Biochemist: The target is a bacterial DUF4242 domain-containing protein, possibly just one domain of it: MAPMHTYMVDCDLPGMTREQLAGSQARIQRACEQAAARGDVVRYLRAIWVPVDGRVMYLFQAPDATAVEAVCRAAEVPFLRVVDAVDGNGL

The starting binder is a nanobody: QVQLQESGGGLVQAGDSLRLSCAASGRTSSIILMGWFRQAPGKEREFVAGIFWRSGYTHYADFVKGRFTISRDNVKNTVYLQMNSLKPEDTAVYYCAARTRFTGGLRPEDFDYWGQGTQVTVSS

Computed backbone of the complex, before any changes:
Amino acid sequence: MAPMHTYMVDCDLPGMTREQLAGSQARIQRACEQAAARGDVVRYLRAIWVPVDGRVMYLFQAPDATAVEAVCRAAEVPFLRVVDAVDGNGL
Amino acid sequence: QVQLQESGGGLVQAGDSLRLSCAASGRTSSIILMGWFRQAPGKEREFVAGIFWRSGYTHYADFVKGRFTISRDNVKNTVYLQMNSLKPEDTAVYYCAARTRFTGGLRPEDFDYWGQGTQVTVSS
């Protein structure tokens, strides 16, 4: 089994509402399920939303960033970047 | 390789409605996201509303507060901005914009193609 890494997807989405965030999460979860059906393991963890800044950070576990990018494209969640991240609680 | 042409601007009274249209031509199959921006005199161009071309998912700036609705007609390759309950603060040149790449935010530099703009003036 390939090692899994944590990735943060950084999104600049001014004016996002709670309903829109919920819809995006549902699309991400469906895209992850579809990826798993093809053998591509991408696990969605959670979103961190900063409404005042219009920023959303989605957290994933995946073998590489390309797998995360593919999920975001399938979910139609536009992003600035996908970066390696470390959960401080796991140090 | 994408051309955009806005129409529907004009002079209206506060409280009125107005519908803007943006017709896309050229390589429209490559469009990922279309949207509307506006620029008031002395201010920077700001995002108003956007729509993903294939899915119809929409995004709105917070100041819209449900007053504006973006929609699309895939047969005519046209997007619309229905603007209700207009206020003098909505006075601006409204620009249609399109993006053919997926990555980016919702800022002017994230859009590749622009229309010439249409003036909306809301008098009190």

Where do they meet?

Structural biologist: The site spans the target's strand residues Asp12 and Leu80, loop stretches Leu13 to Met16 and Glu76 to Phe79, and helix residues Gln20, Arg27, Cys72 and Arg73. The nanobody approaches with CDR2 and CDR3, and its numbering is sequential, not an antibody scheme. All structures and binding changes here are computed predictions of each variant's interface, not measurements. We compare each variant with the template, the best design so far.

Biochemist: Is L106F in CDR3 predicted to enhance binding, harm it or be neutral?

Structural biologist: To enhance it, so it becomes the template. The binder's Leu106 packs against target Leu13 and Pro14. Phenylalanine keeps both and also reaches Pro78, probably because its broad ring covers more of this nonpolar patch.

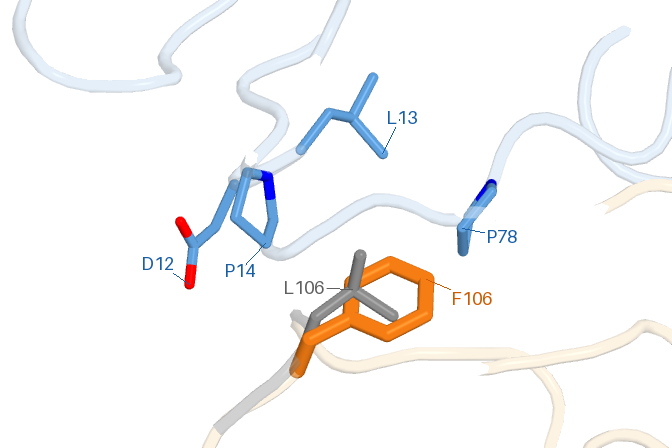
L106F near target Asp12, Leu13, Pro14 and Pro78, with the old side chain gray, the new one orange and target residues blue. The close-ups each come from a single predicted structure, whose polar contacts are dashed; the text counts only contacts that most of the models share.

Biochemist: Is a variant with Y57S and G105E expected to bind less well than the template?

Structural biologist: Yes, far less well, with no reliable placement on the target. In the template, CDR2's Tyr57 lies against target Arg27, while CDR3's Gly105 grazes Asp12 and Leu80. Serine may be too short, or glutamate repelled by Asp12, but the pair can't be separated.

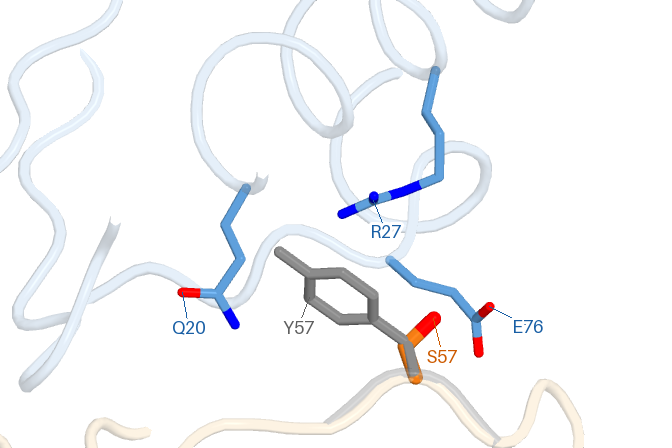
Y57S laid onto the earlier pose, near target Gln20, Arg27 and Glu76.

Biochemist: After G104L, does predicted binding go down?

Structural biologist: Yes, sharply. The binder's Gly104 makes a backbone-to-backbone hydrogen bond with target Phe79, whereas the leucine variant finds no convincing pose. Such close approach may leave little room for a side chain.

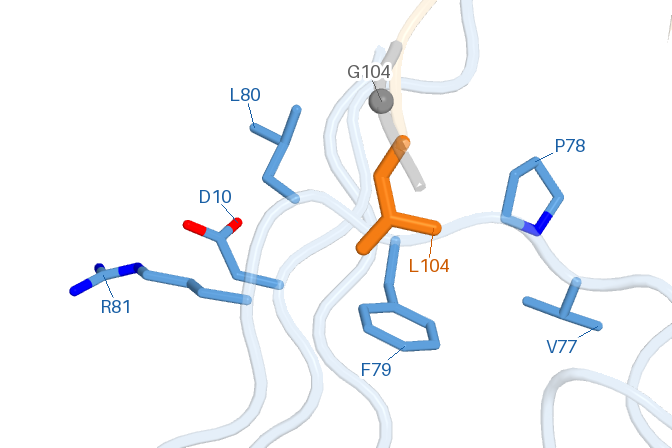
G104L laid onto the earlier pose, beside target Val77 through Arg81.

Biochemist: Does F102M make the binder stick better in the prediction?

Structural biologist: No, much worse, and its position becomes uncertain. CDR3's Phe102 nestles among target Cys72, Arg73, Glu76, Val77, Pro78 and Phe79. Methionine is also hydrophobic, but a flexible chain presumably fills that space less well than a flat ring.

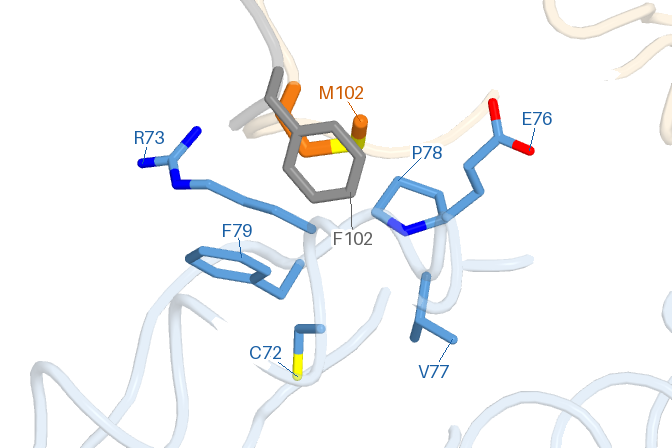
F102M among target Cys72, Arg73 and Glu76 through Phe79.

Biochemist: How would you classify the predicted effect of R99L with F102Y?

Structural biologist: Strongly detrimental, again without a dependable pose. In the template, CDR3's Arg99 only brushes target Pro78, while Phe102 is well surrounded. The variant removes a charge at the first and adds a hydroxyl at the second, and either or both could be responsible.

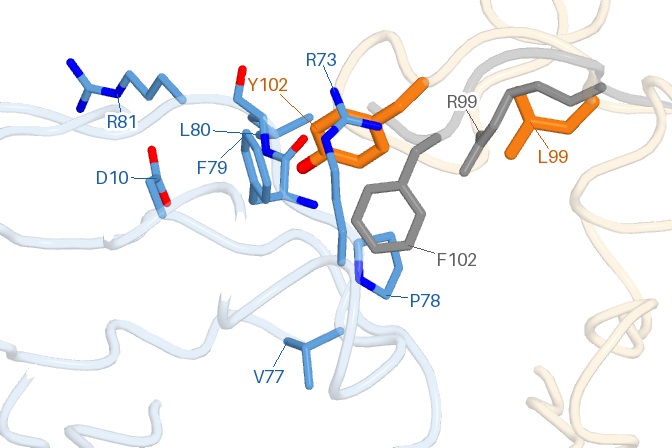
R99L and F102Y laid onto the earlier pose, near target Arg73 and Val77 through Arg81.

Biochemist: Should Y57E with T58W, both in CDR2, bind less well than the template?

Structural biologist: No, it is predicted to bind better, and both changes carry forward. Where Tyr57 only packed against target Arg27, Glu57 forms a salt bridge with it and touches Gln20. Trp58 keeps threonine's backbone hydrogen bond to Gln20 and adds packing against Thr17 and Gln20.

Elsewhere, the binder's Arg54 pairs with target Glu76, and His59 settles against Pro14 and Met16. Binder Ser55 loses its bond to Glu76, Phe106 its contact with Pro78, and Arg107 its salt bridge to Asp12. Charge pairing and added surface plausibly help, but neither change can take sole credit.

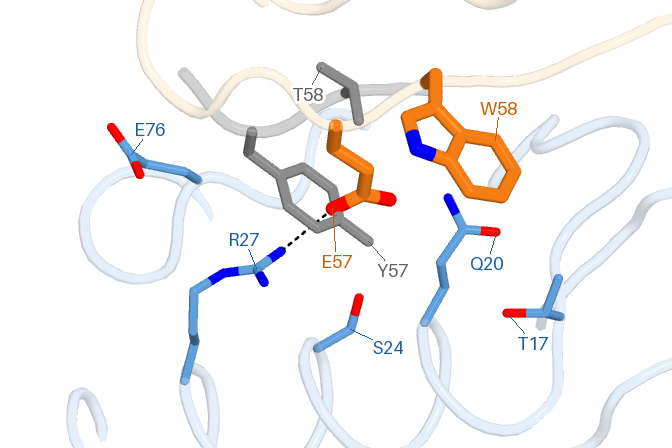
Y57E and T58W with target Thr17, Gln20, Ser24, Arg27 and Glu76.

Biochemist: With E57D and F102W, does modelled binding fall?

Structural biologist: Yes, a long way. The shorter Asp57 loses the salt bridge and only skims target Gln20 and Arg27. Trp102 retains most of phenylalanine's neighbours and hydrogen-bonds to the Val77 backbone, but loses Cys72. Poor reach, an oversized ring or both may be the cost.

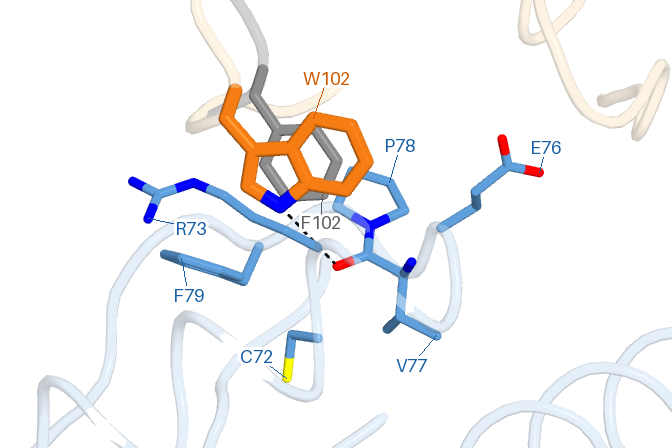
F102W among target Cys72, Arg73 and Glu76 through Phe79.

Biochemist: Does F52M with F102Y improve predicted binding?

Structural biologist: No, it stays roughly level, so the template stands. CDR2's Met52 keeps phenylalanine's contact with target Pro78 and adds Glu76. Tyr102 packs only against Arg73, but makes a backbone hydrogen bond with Phe79. The binder's Ser55 and Glu57 gain hydrogen bonds to Glu76 and Gln20, perhaps offsetting lost packing. So tyrosine can be tolerated here, and the earlier drop with R99L can't simply be blamed on it.

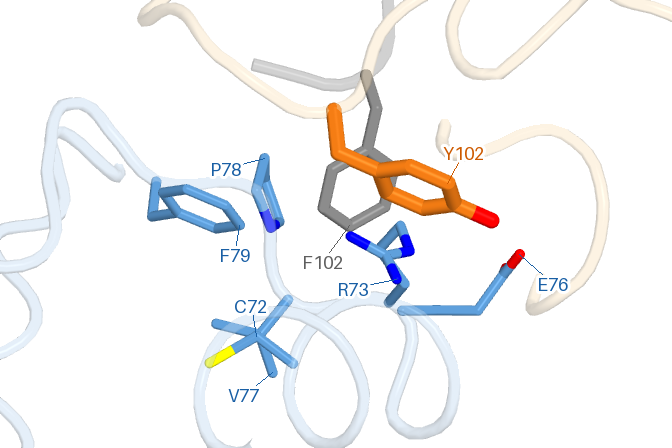
F102Y among target Cys72, Arg73 and Glu76 through Phe79.

Biochemist: And F52I alone: enhancing, neutral or detrimental?

Structural biologist: Enhancing, by prediction, and it joins the template. Isoleucine rests on target Pro78 just as phenylalanine does, and the binder's Arg54 now packs against Glu76. A smaller branched side chain may let CDR2 settle better, though the contacts change little.

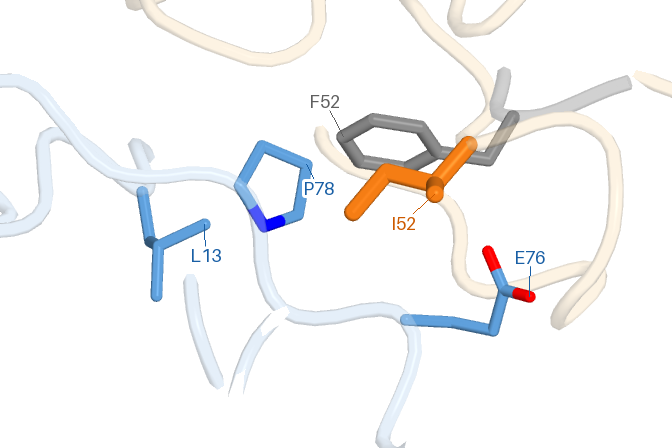
F52I near target Leu13, Glu76 and Pro78.

Biochemist: Is F102S with G105I predicted to bind less well?

Structural biologist: Yes, far less, and no credible complex emerges. Serine removes the ring that fits between target Cys72, Arg73 and the Glu76 to Phe79 loop. Isoleucine adds bulk where Gly105 sits close to Asp12 and Leu80. Either could upset CDR3.

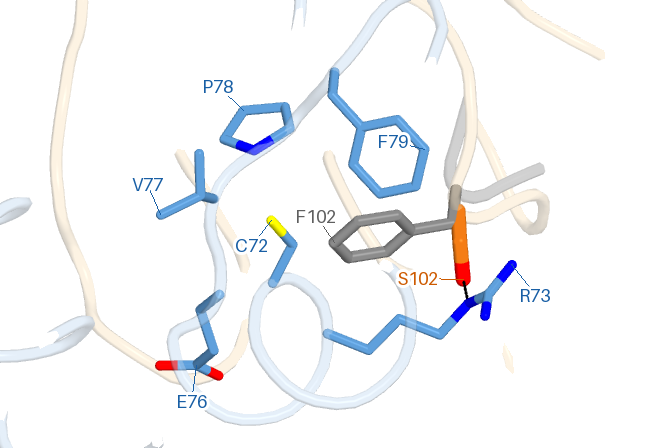
F102S among target Cys72, Arg73 and Glu76 through Phe79.

Biochemist: Does expected binding drop after F106I?

Structural biologist: Yes, it drops. In this template Phe106 packs against target Asp12, Leu13 and Pro14, with a backbone hydrogen bond to Asp12. Isoleucine keeps all but Leu13, while the binder's His59 loses its packing on Pro14. The smaller side chain seems to cover the loop less fully.

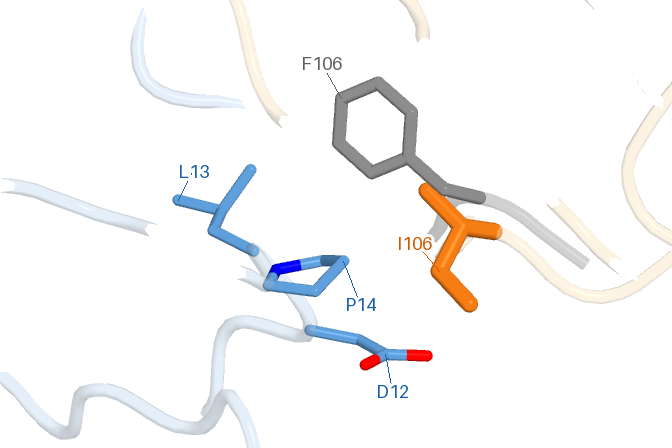
F106I beside target Asp12, Leu13 and Pro14.

Biochemist: Does restoring leucine, F106L, help predicted binding?

Structural biologist: No, it makes it much worse. Leu106 keeps the backbone bond to target Asp12 but packs only against Pro14. The binder's His59 again loses its Pro14 packing, and a new bond from Glu57 to target Ser24 doesn't compensate. Both aliphatic residues thus point to a preference for the ring.

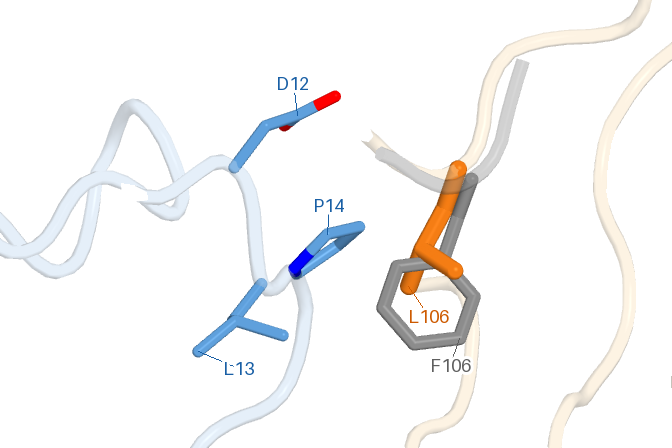
F106L beside target Asp12, Leu13 and Pro14.

Biochemist: Which way does the prediction go for R99Y?

Structural biologist: It is about neutral, and we keep Arg99. Arginine hardly reaches target Pro78, and tyrosine makes no lasting contact. The binder's Leu33 and Arg107 pick up Pro78 and Leu80, while Phe106 loses its packing on Asp12. Position 99 looks peripheral to the interface.

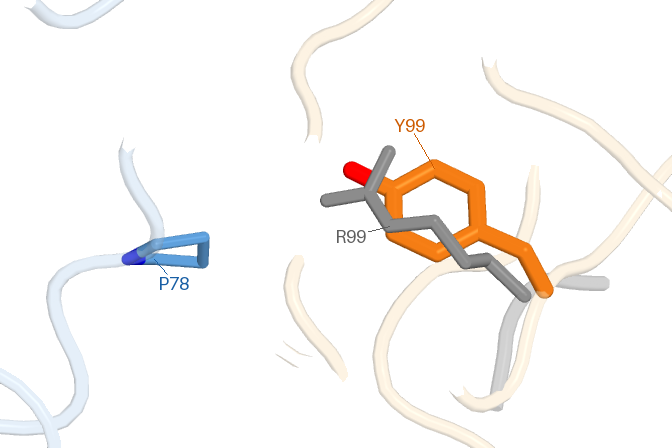
R99Y near target Pro78.

Biochemist: Would R54F in CDR2 bind less well than the template?

Structural biologist: Yes, it is predicted to be weaker. Arg54 lies against target Glu76 and forms a salt bridge with it, whereas phenylalanine scarcely touches it. An uncharged ring is probably a poor partner for that carboxylate.

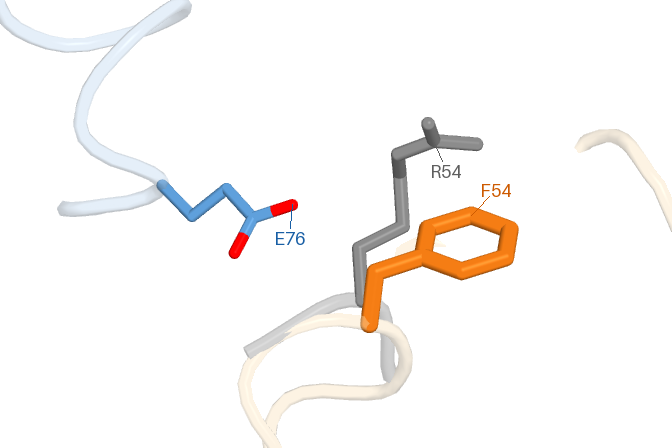
R54F beside target Glu76.

Biochemist: Does G104D lower computed binding?

Structural biologist: Yes, greatly. Asp104 keeps glycine's backbone hydrogen bond with target Phe79, so the contacts don't explain the loss. As with leucine, crowding or backbone strain might.

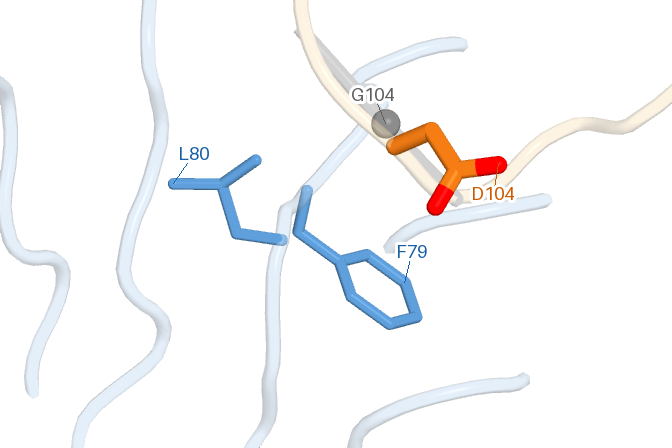
G104D beside target Phe79 and Leu80.

Biochemist: Do L33P and W58S together make the binder stick better?

Structural biologist: Yes, predicted binding improves, and both enter the template. Neither leucine nor proline at CDR1 position 33 holds a steady target contact. Ser58 keeps the backbone bond to target Gln20 but gives up tryptophan's packing. The binder's Glu57 also loses its Arg27 salt bridge, and Phe106 its packing on Asp12 and Leu13. These losses can't account for a gain. Proline might stiffen CDR1, but neither change appears alone.

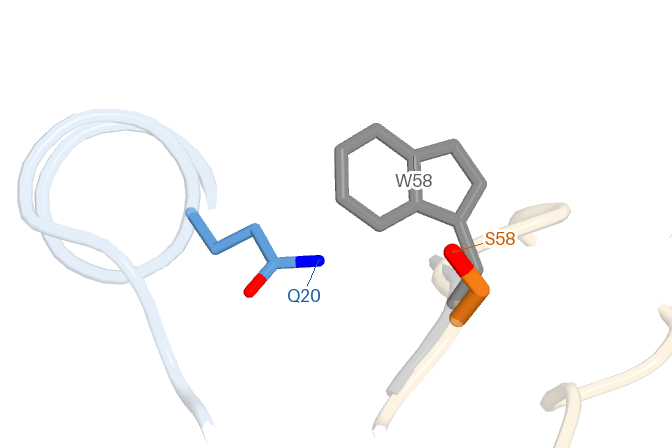
W58S beside target Gln20.

Biochemist: What is the predicted effect of H59I with G104K?

Structural biologist: Severely detrimental, with no trustworthy docking. CDR2's His59 packs against target Leu13 and Met16 and hydrogen-bonds to the Pro14 backbone, a bond isoleucine's side chain cannot make. Lysine replaces the glycine bonded to Phe79. Given the other Gly104 variants, that may suffice, so His59's own importance stays uncertain.

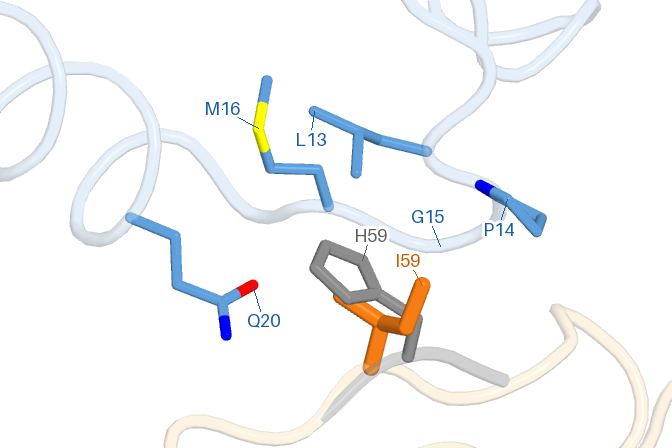
H59I near target Leu13 through Met16, and Gln20.

Biochemist: Which design is best overall?

Structural biologist: The one carrying L33P, F52I, Y57E, T58S and L106F relative to the start. It is predicted to bind far better, with a confidently modelled interface: QVQLQESGGGLVQAGDSLRLSCAASGRTSSIIPMGWFRQAPGKEREFVAGIIWRSGESHYADFVKGRFTISRDNVKNTVYLQMNSLKPEDTAVYYCAARTRFTGGFRPEDFDYWGQGTQVTVSS

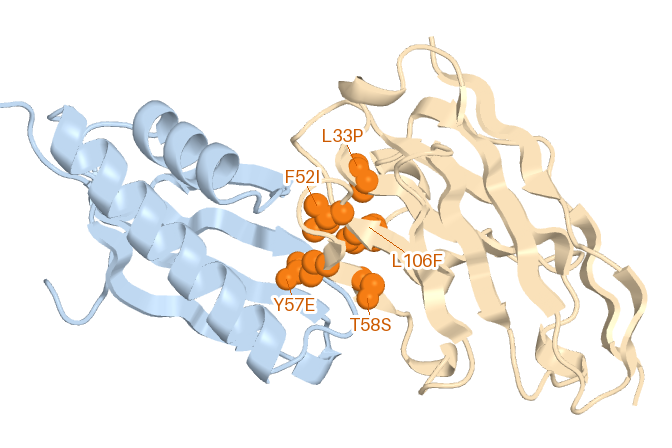
The final complex, with the target pale blue, the binder pale orange and side chains that differ from the start as orange spheres.

Biochemist: So what does this target want from a binder?

Structural biologist: In CDR3, the predictions favor phenylalanine at 102, seated between target Cys72, Arg73 and the Glu76 to Phe79 loop. They favor glycine at 104, backbone-bonded to Phe79, and another phenylalanine at 106, over Pro14 with its backbone bonded to Asp12.

In CDR2, they favor isoleucine at 52 against target Pro78 and positively charged Arg54 against Glu76. Glu57 and the backbone of 58 meet Gln20, though neither the Arg27 salt bridge nor a bulky residue at 58 appears essential. His59 sits along the Leu13 to Met16 loop, with framework Phe47 also on Pro14.

They disfavor methionine at 102, leucine or isoleucine at 106, phenylalanine at 54, and every replacement tried for Gly104. Variants replacing Gly105 also fare poorly in the predictions, but always alongside another change, so that warning is less certain.